# Side-chain replacements in a minibinder against a Chromatiaceae rhodanese domain-containing protein

The target was a rhodanese domain-containing protein from Chromatiaceae.

Target sequence: MSGFLGRLFWWLPFGDVPEISAVDLQEQLSGGKEPLQLLDVRSPSEWQNGVIDGSVLVSVQGLKSRIDDLGFDPSRPVIAICHSATRSVGAVRLLNMAGYEDAKQLQGGMLVWLSNGFSVVKPN

Starting binder: SEEELARELYREVMRQLERLVEQGRVALVERINAEGFERYEELASISPVDALEIMREVVEEAQ

The predicted pose of the binder on its target:
Amino acid sequence: MSGFLGRLFWWLPFGDVPEISAVDLQEQLSGGKEPLQLLDVRSPSEWQNGVIDGSVLVSVQGLKSRIDDLGFDPSRPVIAICHSATRSVGAVRLLNMAGYEDAKQLQGGMLVWLSNGFSVVKPN
Amino acid sequence: SEEELARELYREVMRQLERLVEQGRVALVERINAEGFERYEELASISPVDALEIMREVVEEAQ
Repeated sequence: MSGFLGRLFWWLPFGDVPEISAVDLQEQLSGGKEPLQLLDVRSPSEWQNGVIDGSVLVSVQGLKSRIDDLGFDPSRPVIAICHSATRSVGAVRLLNMAGYEDAKQLQGGMLVWLSNGFSVVKPN
Repeated sequence: SEEELARELYREVMRQLERLVEQGRVALVERINAEGFERYEELASISPVDALEIMREVVEEAQ
């Protein structure tokens, strides 16, 4: 695939991106060993049912225009989160294109996070 | 497998877009991208196979 088309169609929900499991993410958040930057790219209506505490909330549709305004450090890990790890594939690609050195998605998204019984908070 | 099918559809979609670029139809490719992205909310709620089938149709209809 040419670089031009790959950059233009960054949002296509296909391909492998680095992942972190829900169990590993929960452990890292509990341990506090490494600062993690959490990006929830779901819709605002989805956020109302709970987000992982500390998440920056930016829908995937608005992510490109806000990619430089997330308040994140591109040299530190970022975890992109969506409902089922489909939308977050595109989010990881966009983060990579913006110069992030360690972008991953949450494997299985919030669906798997909630199925493990892990905690969420209201977004306020 | 479903993953293999999605990979095959992705290659097909990208191959068609590459052909359009080779023909000098870059403005059309940009329009296909914009139209596809307008549907992103819908595509994000379905499987990769279904989303790529929709994109194949968008590419075909634009020609």

All structures and outcomes here were computed, and none had experimental support.

## Helix 2 and the following loop

The first variant was Phe37Val. The binder's Phe37 lay against the target's Trp10, Trp11 and Gln61. With valine in place, the binder was predicted to bind far worse than the starting design, which remained the incumbent. No reliable binding mode emerged. A short, branched side chain probably could not cover the surface that the ring had.

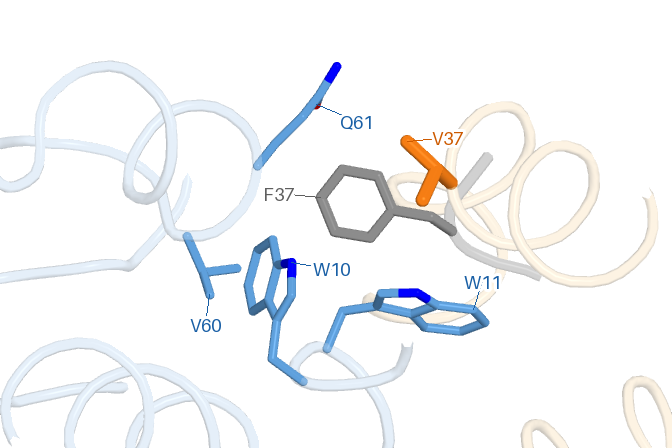
Phe37Val near the target's Trp10, Trp11, Val60 and Gln61, with the old side chain gray, the new one orange and target residues blue. In every panel, a dashed line is a polar contact in that particular model; a bond that most other predictions lack is treated as absent in the text.

Ile46Leu changed a binder loop residue that only grazed the target's Thr86. Modelled binding stayed about the same, and the incumbent was kept. Leu46 found no lasting contact, suggesting a peripheral position. Elsewhere, the binder's Arg7 formed a salt bridge with target Asp16, and its Glu41 hydrogen-bonded to target Gln61, without evident benefit.

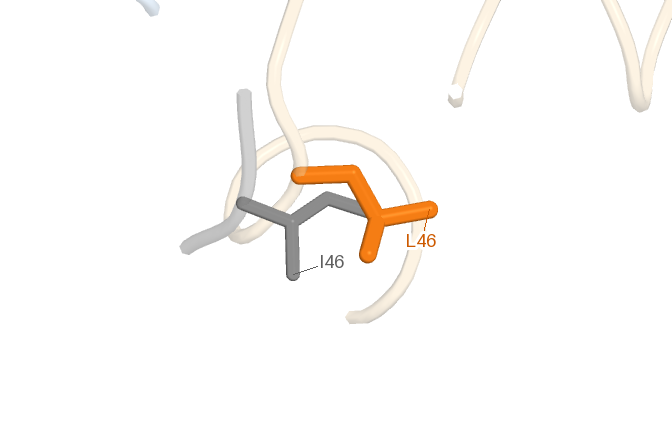
Ile46Leu, with no target residue near enough to be drawn.

Phe37Tyr added a hydroxyl to the binder ring that touched target Trp10, Trp11 and Gln61. This variant was expected to bind more loosely and was dropped. Tyr37 kept both tryptophans but lost Gln61. The hydroxyl may have been awkward to accommodate, so aromatic character alone seemed insufficient here.

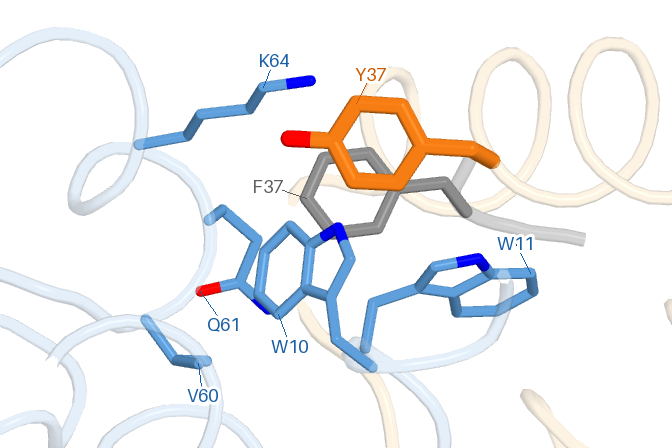
Phe37Tyr beside the target's Trp10, Trp11, Val60, Gln61 and Lys64.

## The target's N-terminal helix and the loop after it

Met14Phe/Pro48Thr changed two binder helices at once. Met14 rested on the target's Met1 and Leu5, while Pro48 just brushed its Pro13. Predicted affinity went up, and the pair became the incumbent.

The binder's new Phe14 kept the old partners and added target Phe9 and Leu12. Thr48 hydrogen-bonded to the backbone of target Pro13 and leaned on both that proline and the target's own Phe14. Nearby, binder Leu52 took over from Tyr10 against target Leu12, and binder Ile32 left target Phe9. Broader hydrophobic coverage or the hydrogen bond could have helped, but neither replacement was tested alone.

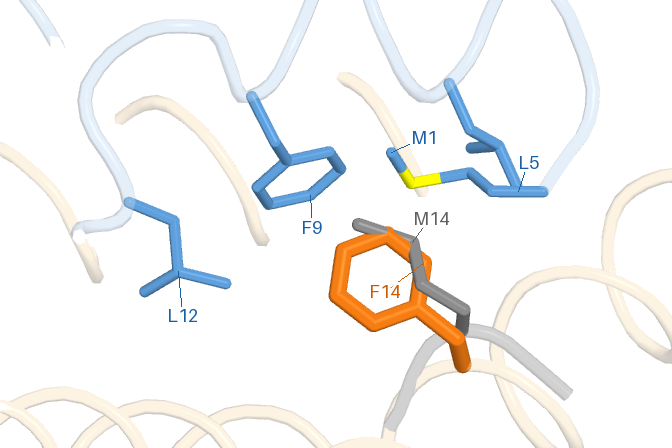
Met14Phe among the target's Met1, Leu5, Phe9 and Leu12.

In Glu18Tyr/Gly36Tyr, the original binder residues made only glancing contact: Glu18 with target Met1, Ser2 and Leu5, and Gly36 with target Trp11. The binder was predicted to bind much worse, and neither tyrosine was retained. The model could not place it with confidence. Either large ring might have crowded the interface.

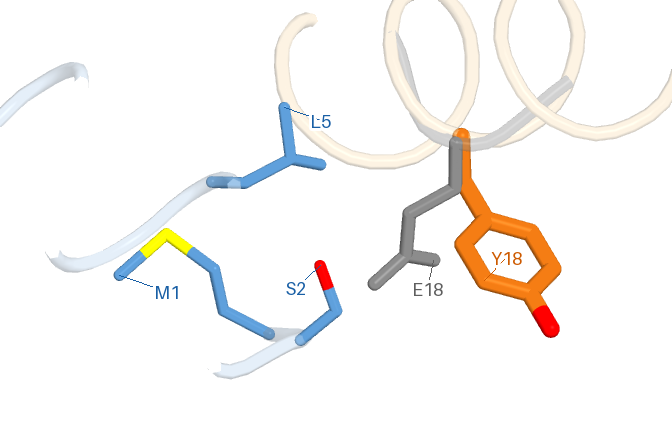
Glu18Tyr, with the variant superimposed on the earlier design's pose, near target Met1, Ser2 and Leu5.

Glu41Asp/Thr48Asp replaced the binder's Glu41, which touched target Gln61, and Thr48, which held the backbone of target Pro13 and contacted Pro13 and Phe14. Computed binding deteriorated, so the incumbent stood.

The pose shifted. Asp41 had no stable partner, and Asp48 still touched Pro13 but lost the hydrogen bond and the phenylalanine. The binder also gave up contacts with target Met1 and Arg87, while adding others at Phe9, Trp11 and Pro13. Shorter reach at 41 or a charge beside nonpolar residues at 48 could have been responsible.

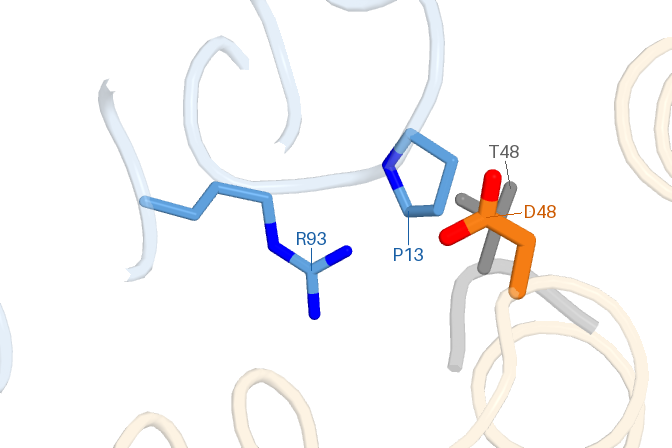
Thr48Asp, with the old binder superimposed on the new pose, near target Pro13 and Arg93.

## Helix 1 against the target's Leu5 and Phe9

Leu17Glu altered the binder leucine nestled against target Leu5 and Phe9. The variant was expected to bind far more loosely and was discarded. It gave no trustworthy pose. The likely cost was stripping water from a carboxylate next to hydrophobic side chains that offered no compensating polar partner.

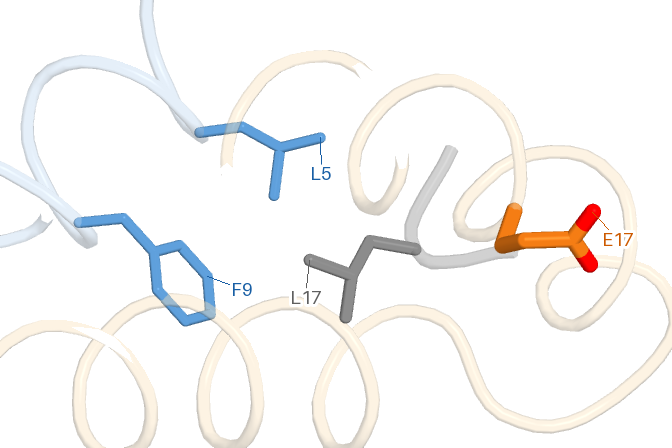
Leu17Glu, with the variant overlaid on the earlier design's pose, beside target Leu5 and Phe9.

Arg7Phe/Leu17Phe put rings at binder Arg7, which lay on the target's Phe14, and at Leu17, which lay on its Leu5 and Phe9. Predicted affinity fell steeply, and the incumbent stayed. The binding mode was uncertain. Position 17 may have needed leucine's size as well as its hydrophobicity, although the arginine replacement could also explain the result.

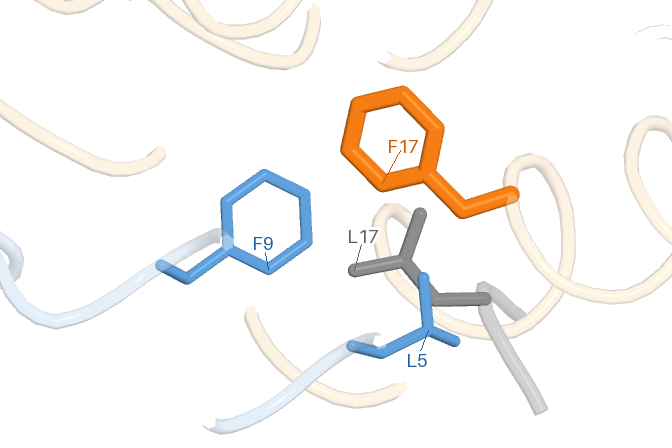
Leu17Phe next to the target's Leu5 and Phe9.

Phe14Gly/Gly36Asn removed the binder ring spanning target Met1, Leu5, Phe9 and Leu12, and put an amide where glycine skimmed target Trp11. With both in place, the binder was predicted to bind far worse, and the pair was rejected. No convincing complex formed in the model. Glycine at 14 would leave a gap and could loosen the helix, though the asparagine's share was unknown.

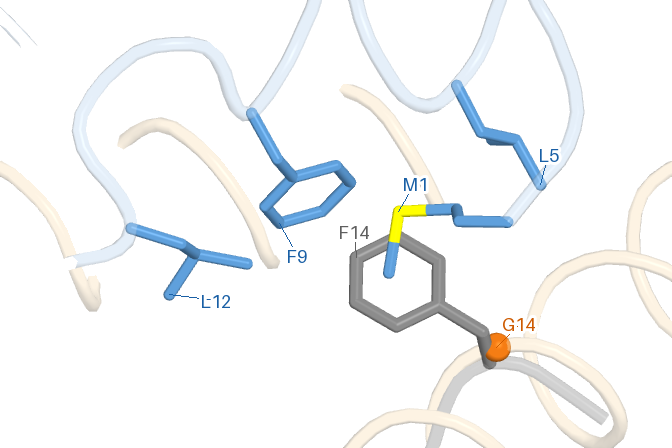
Phe14Gly with the target's Met1, Leu5, Phe9 and Leu12.

## The target's loop from Trp11 to Phe14

Leu52Phe enlarged a residue on the binder's helix 3 that touched target Leu12 and Phe14. Modelled binding was essentially unchanged, and leucine stayed. Phe52 added target Pro13, but binder Thr48 lost the target's Phe14. The ring seemed to redistribute packing without improving it.

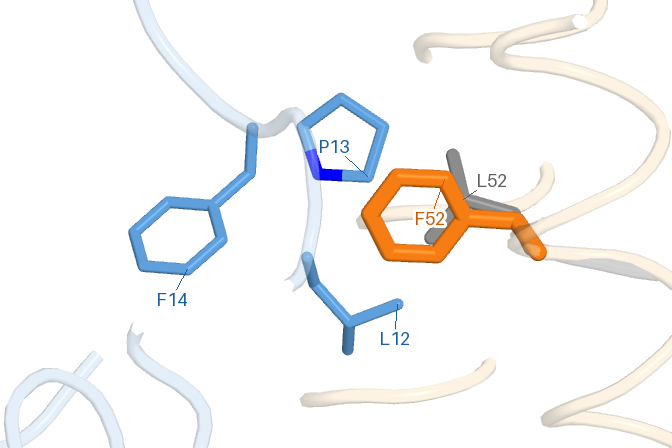
Leu52Phe against the target's Leu12, Pro13 and Phe14.

Gly36Met gave a side chain to the helix 2 position that scarcely reached target Trp11. The variant was expected to bind about as well as the incumbent and was not adopted.

Met36 settled on Trp11. Binder Leu43 also reached that ring, Tyr40 reached target Val60, and Glu18 hydrogen-bonded to the backbone of target Ser2. However, binder Phe37 lost target Trp10, Glu41 lost Gln61, and Thr48 lost its backbone hydrogen bond. Gains and losses may have cancelled.

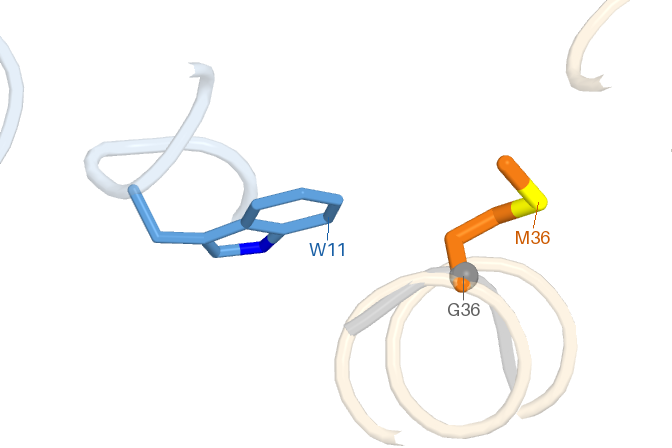
Gly36Met beside the target's Trp11.

Gly36Leu offered a branched side chain at the same binder glycine on the fringe of target Trp11. Predicted affinity rose, and this became the incumbent.

Leu36 and binder Leu43 both met Trp11, while Tyr40 reached target Val60 and Ala44 reached target Pro13. Binder Glu41 left Gln61, and Thr48 released Pro13, hydrogen bond included, so that bond appeared dispensable. The contacts did not clearly explain leucine's advantage over methionine. Perhaps the less flexible side chain covered the tryptophan at a lower entropic cost.

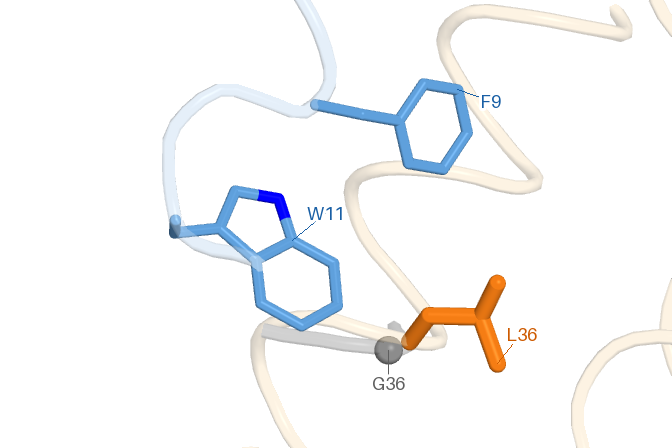
Gly36Leu near the target's Phe9 and Trp11.

## The contact at the target's Ser2

Glu18Gln neutralized a binder residue that now hydrogen-bonded to the backbone of target Ser2 and rested on Leu5. The binder was predicted to bind about the same, and glutamate was kept. Gln18 merely grazed Leu5 and lacked the hydrogen bond, suggesting that neither the bond nor the charge contributed much.

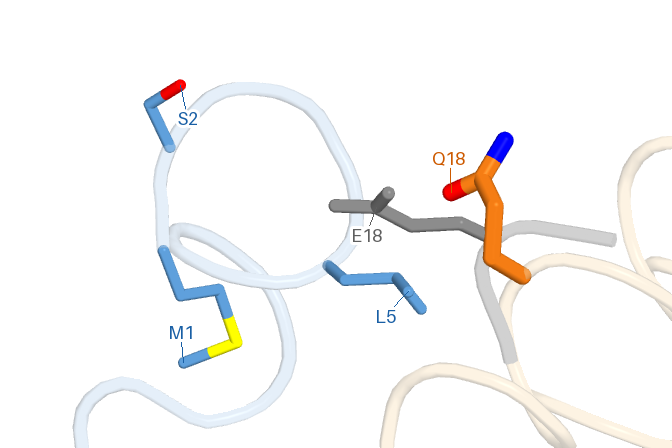
Glu18Gln near the target's Met1, Ser2 and Leu5.

## Helix 2 around the target's Trp11

Glu18Val/Phe37Arg changed that same binder glutamate at target Ser2 and Leu5, along with Phe37, then touching target Trp11 and Gln61. Computed binding deteriorated sharply, leaving the incumbent in place. No dependable pose was found. Given the earlier results at 37, trading its ring for a charged chain was the likelier cause, but valine, a poor helix former, could have contributed.

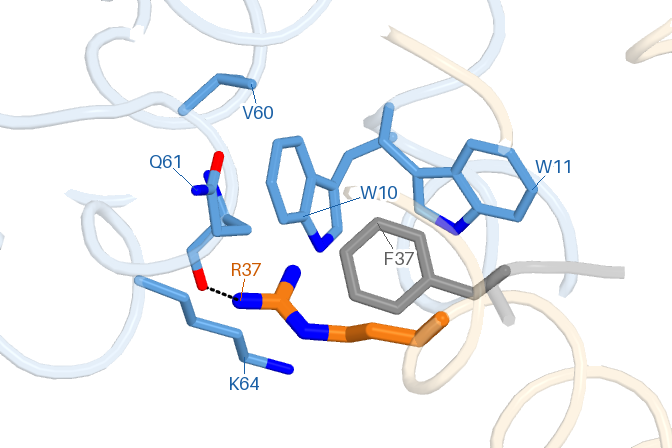
Phe37Arg among the target's Trp10, Trp11, Val60, Gln61 and Lys64.

Asn33Leu replaced a binder amide that sat against target Leu8 and Phe9 and hydrogen-bonded to Trp11. The variant was expected to bind far more loosely and was set aside. Its placement on the target was unresolved. Leucine is similar in size but has no side-chain donor or acceptor, so the hydrogen bond probably mattered despite the nonpolar surroundings.

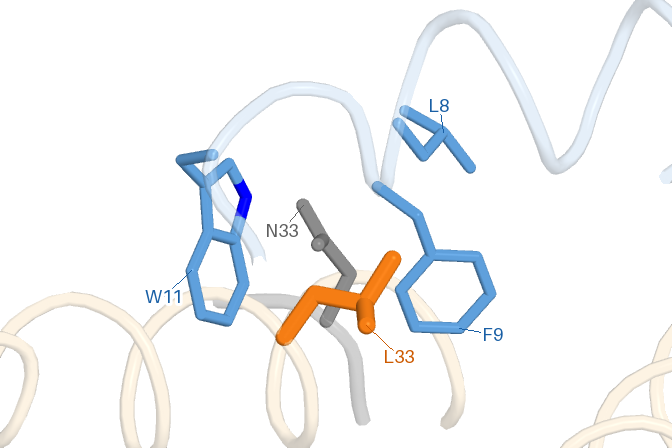
Asn33Leu beside the target's Leu8, Phe9 and Trp11.

Tyr40Leu shrank the binder residue contacting target Trp11, Val60 and Arg87. Predicted affinity rose greatly, and the variant became the incumbent.

Leu40 kept those partners and added target Pro13. Binder Glu41 now lay against target Arg87 and formed a salt bridge with it, while Ala44 made a backbone hydrogen bond with target Thr86. The smaller side chain probably let this end of helix 2 seat more closely, bringing the polar groups into range.

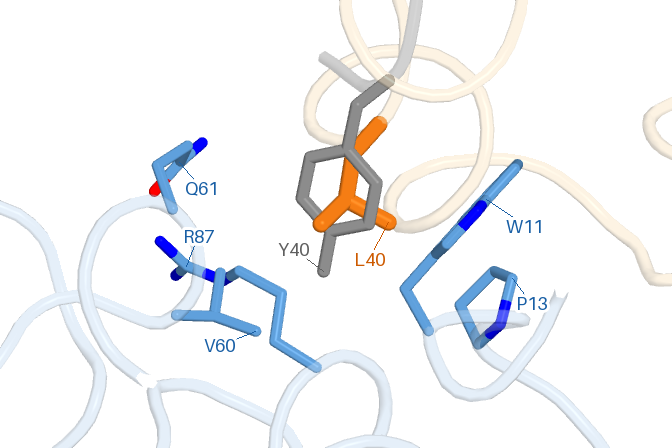
Tyr40Leu among the target's Trp11, Pro13, Val60, Gln61 and Arg87.

Asn33Phe put a ring in place of the binder asparagine that touched target Leu8 and Phe9 and hydrogen-bonded to Trp11. With it, the binder was predicted to bind far worse, so asparagine stayed. Phe33 contacted the same residues but made no hydrogen bond. Binder Val21 gained target Leu5, and Leu40 lost target Pro13. As with leucine, hydrophobic bulk apparently could not substitute for the polar interaction.

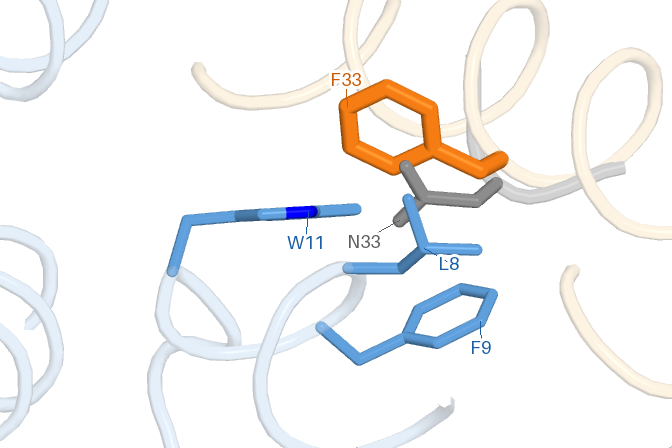
Asn33Phe against the target's Leu8, Phe9 and Trp11.

## What the target favors in a binder

The best design carried Met14Phe/Gly36Leu/Tyr40Leu/Pro48Thr. It had a confidently modelled interface and was predicted to bind far better than the starting binder.

Final binder: SEEELARELYREVFRQLERLVEQGRVALVERINAELFERLEELASISTVDALEIMREVVEEAQ

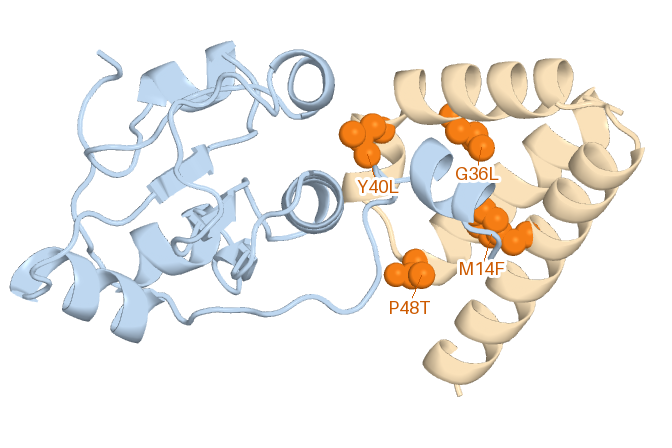
The whole final complex, with the target pale blue, the binder pale orange and side chains that differ from the start as orange spheres.

The predictions favored close-fitting hydrophobic side chains around the target's Trp11: leucine at binder positions 36 and 40, and phenylalanine at 37. Position 40 gave the largest predicted gain, with a smaller residue and new polar contacts to target Thr86 and Arg87. Binder position 33 called for asparagine, apparently for its hydrogen bond to Trp11.

On helix 1, the models favored Leu17 against target Leu5 and Phe9, with the binder's Phe14 covering target Met1, Phe9 and Leu12. That phenylalanine and Thr48 earned their places only as a pair. There was some latitude in the binder at 18 (glutamine), 46 (leucine) and 52 (phenylalanine).

The predictions argued against a negative charge at 17, valine or tyrosine at 37, and hydrophobic replacements at 33. Glycine at 14, phenylalanine at 7 or 17, tyrosine or valine at 18, tyrosine or asparagine at 36, arginine at 37 and aspartate at 41 or 48 also deserved caution, though each fared poorly only alongside another replacement.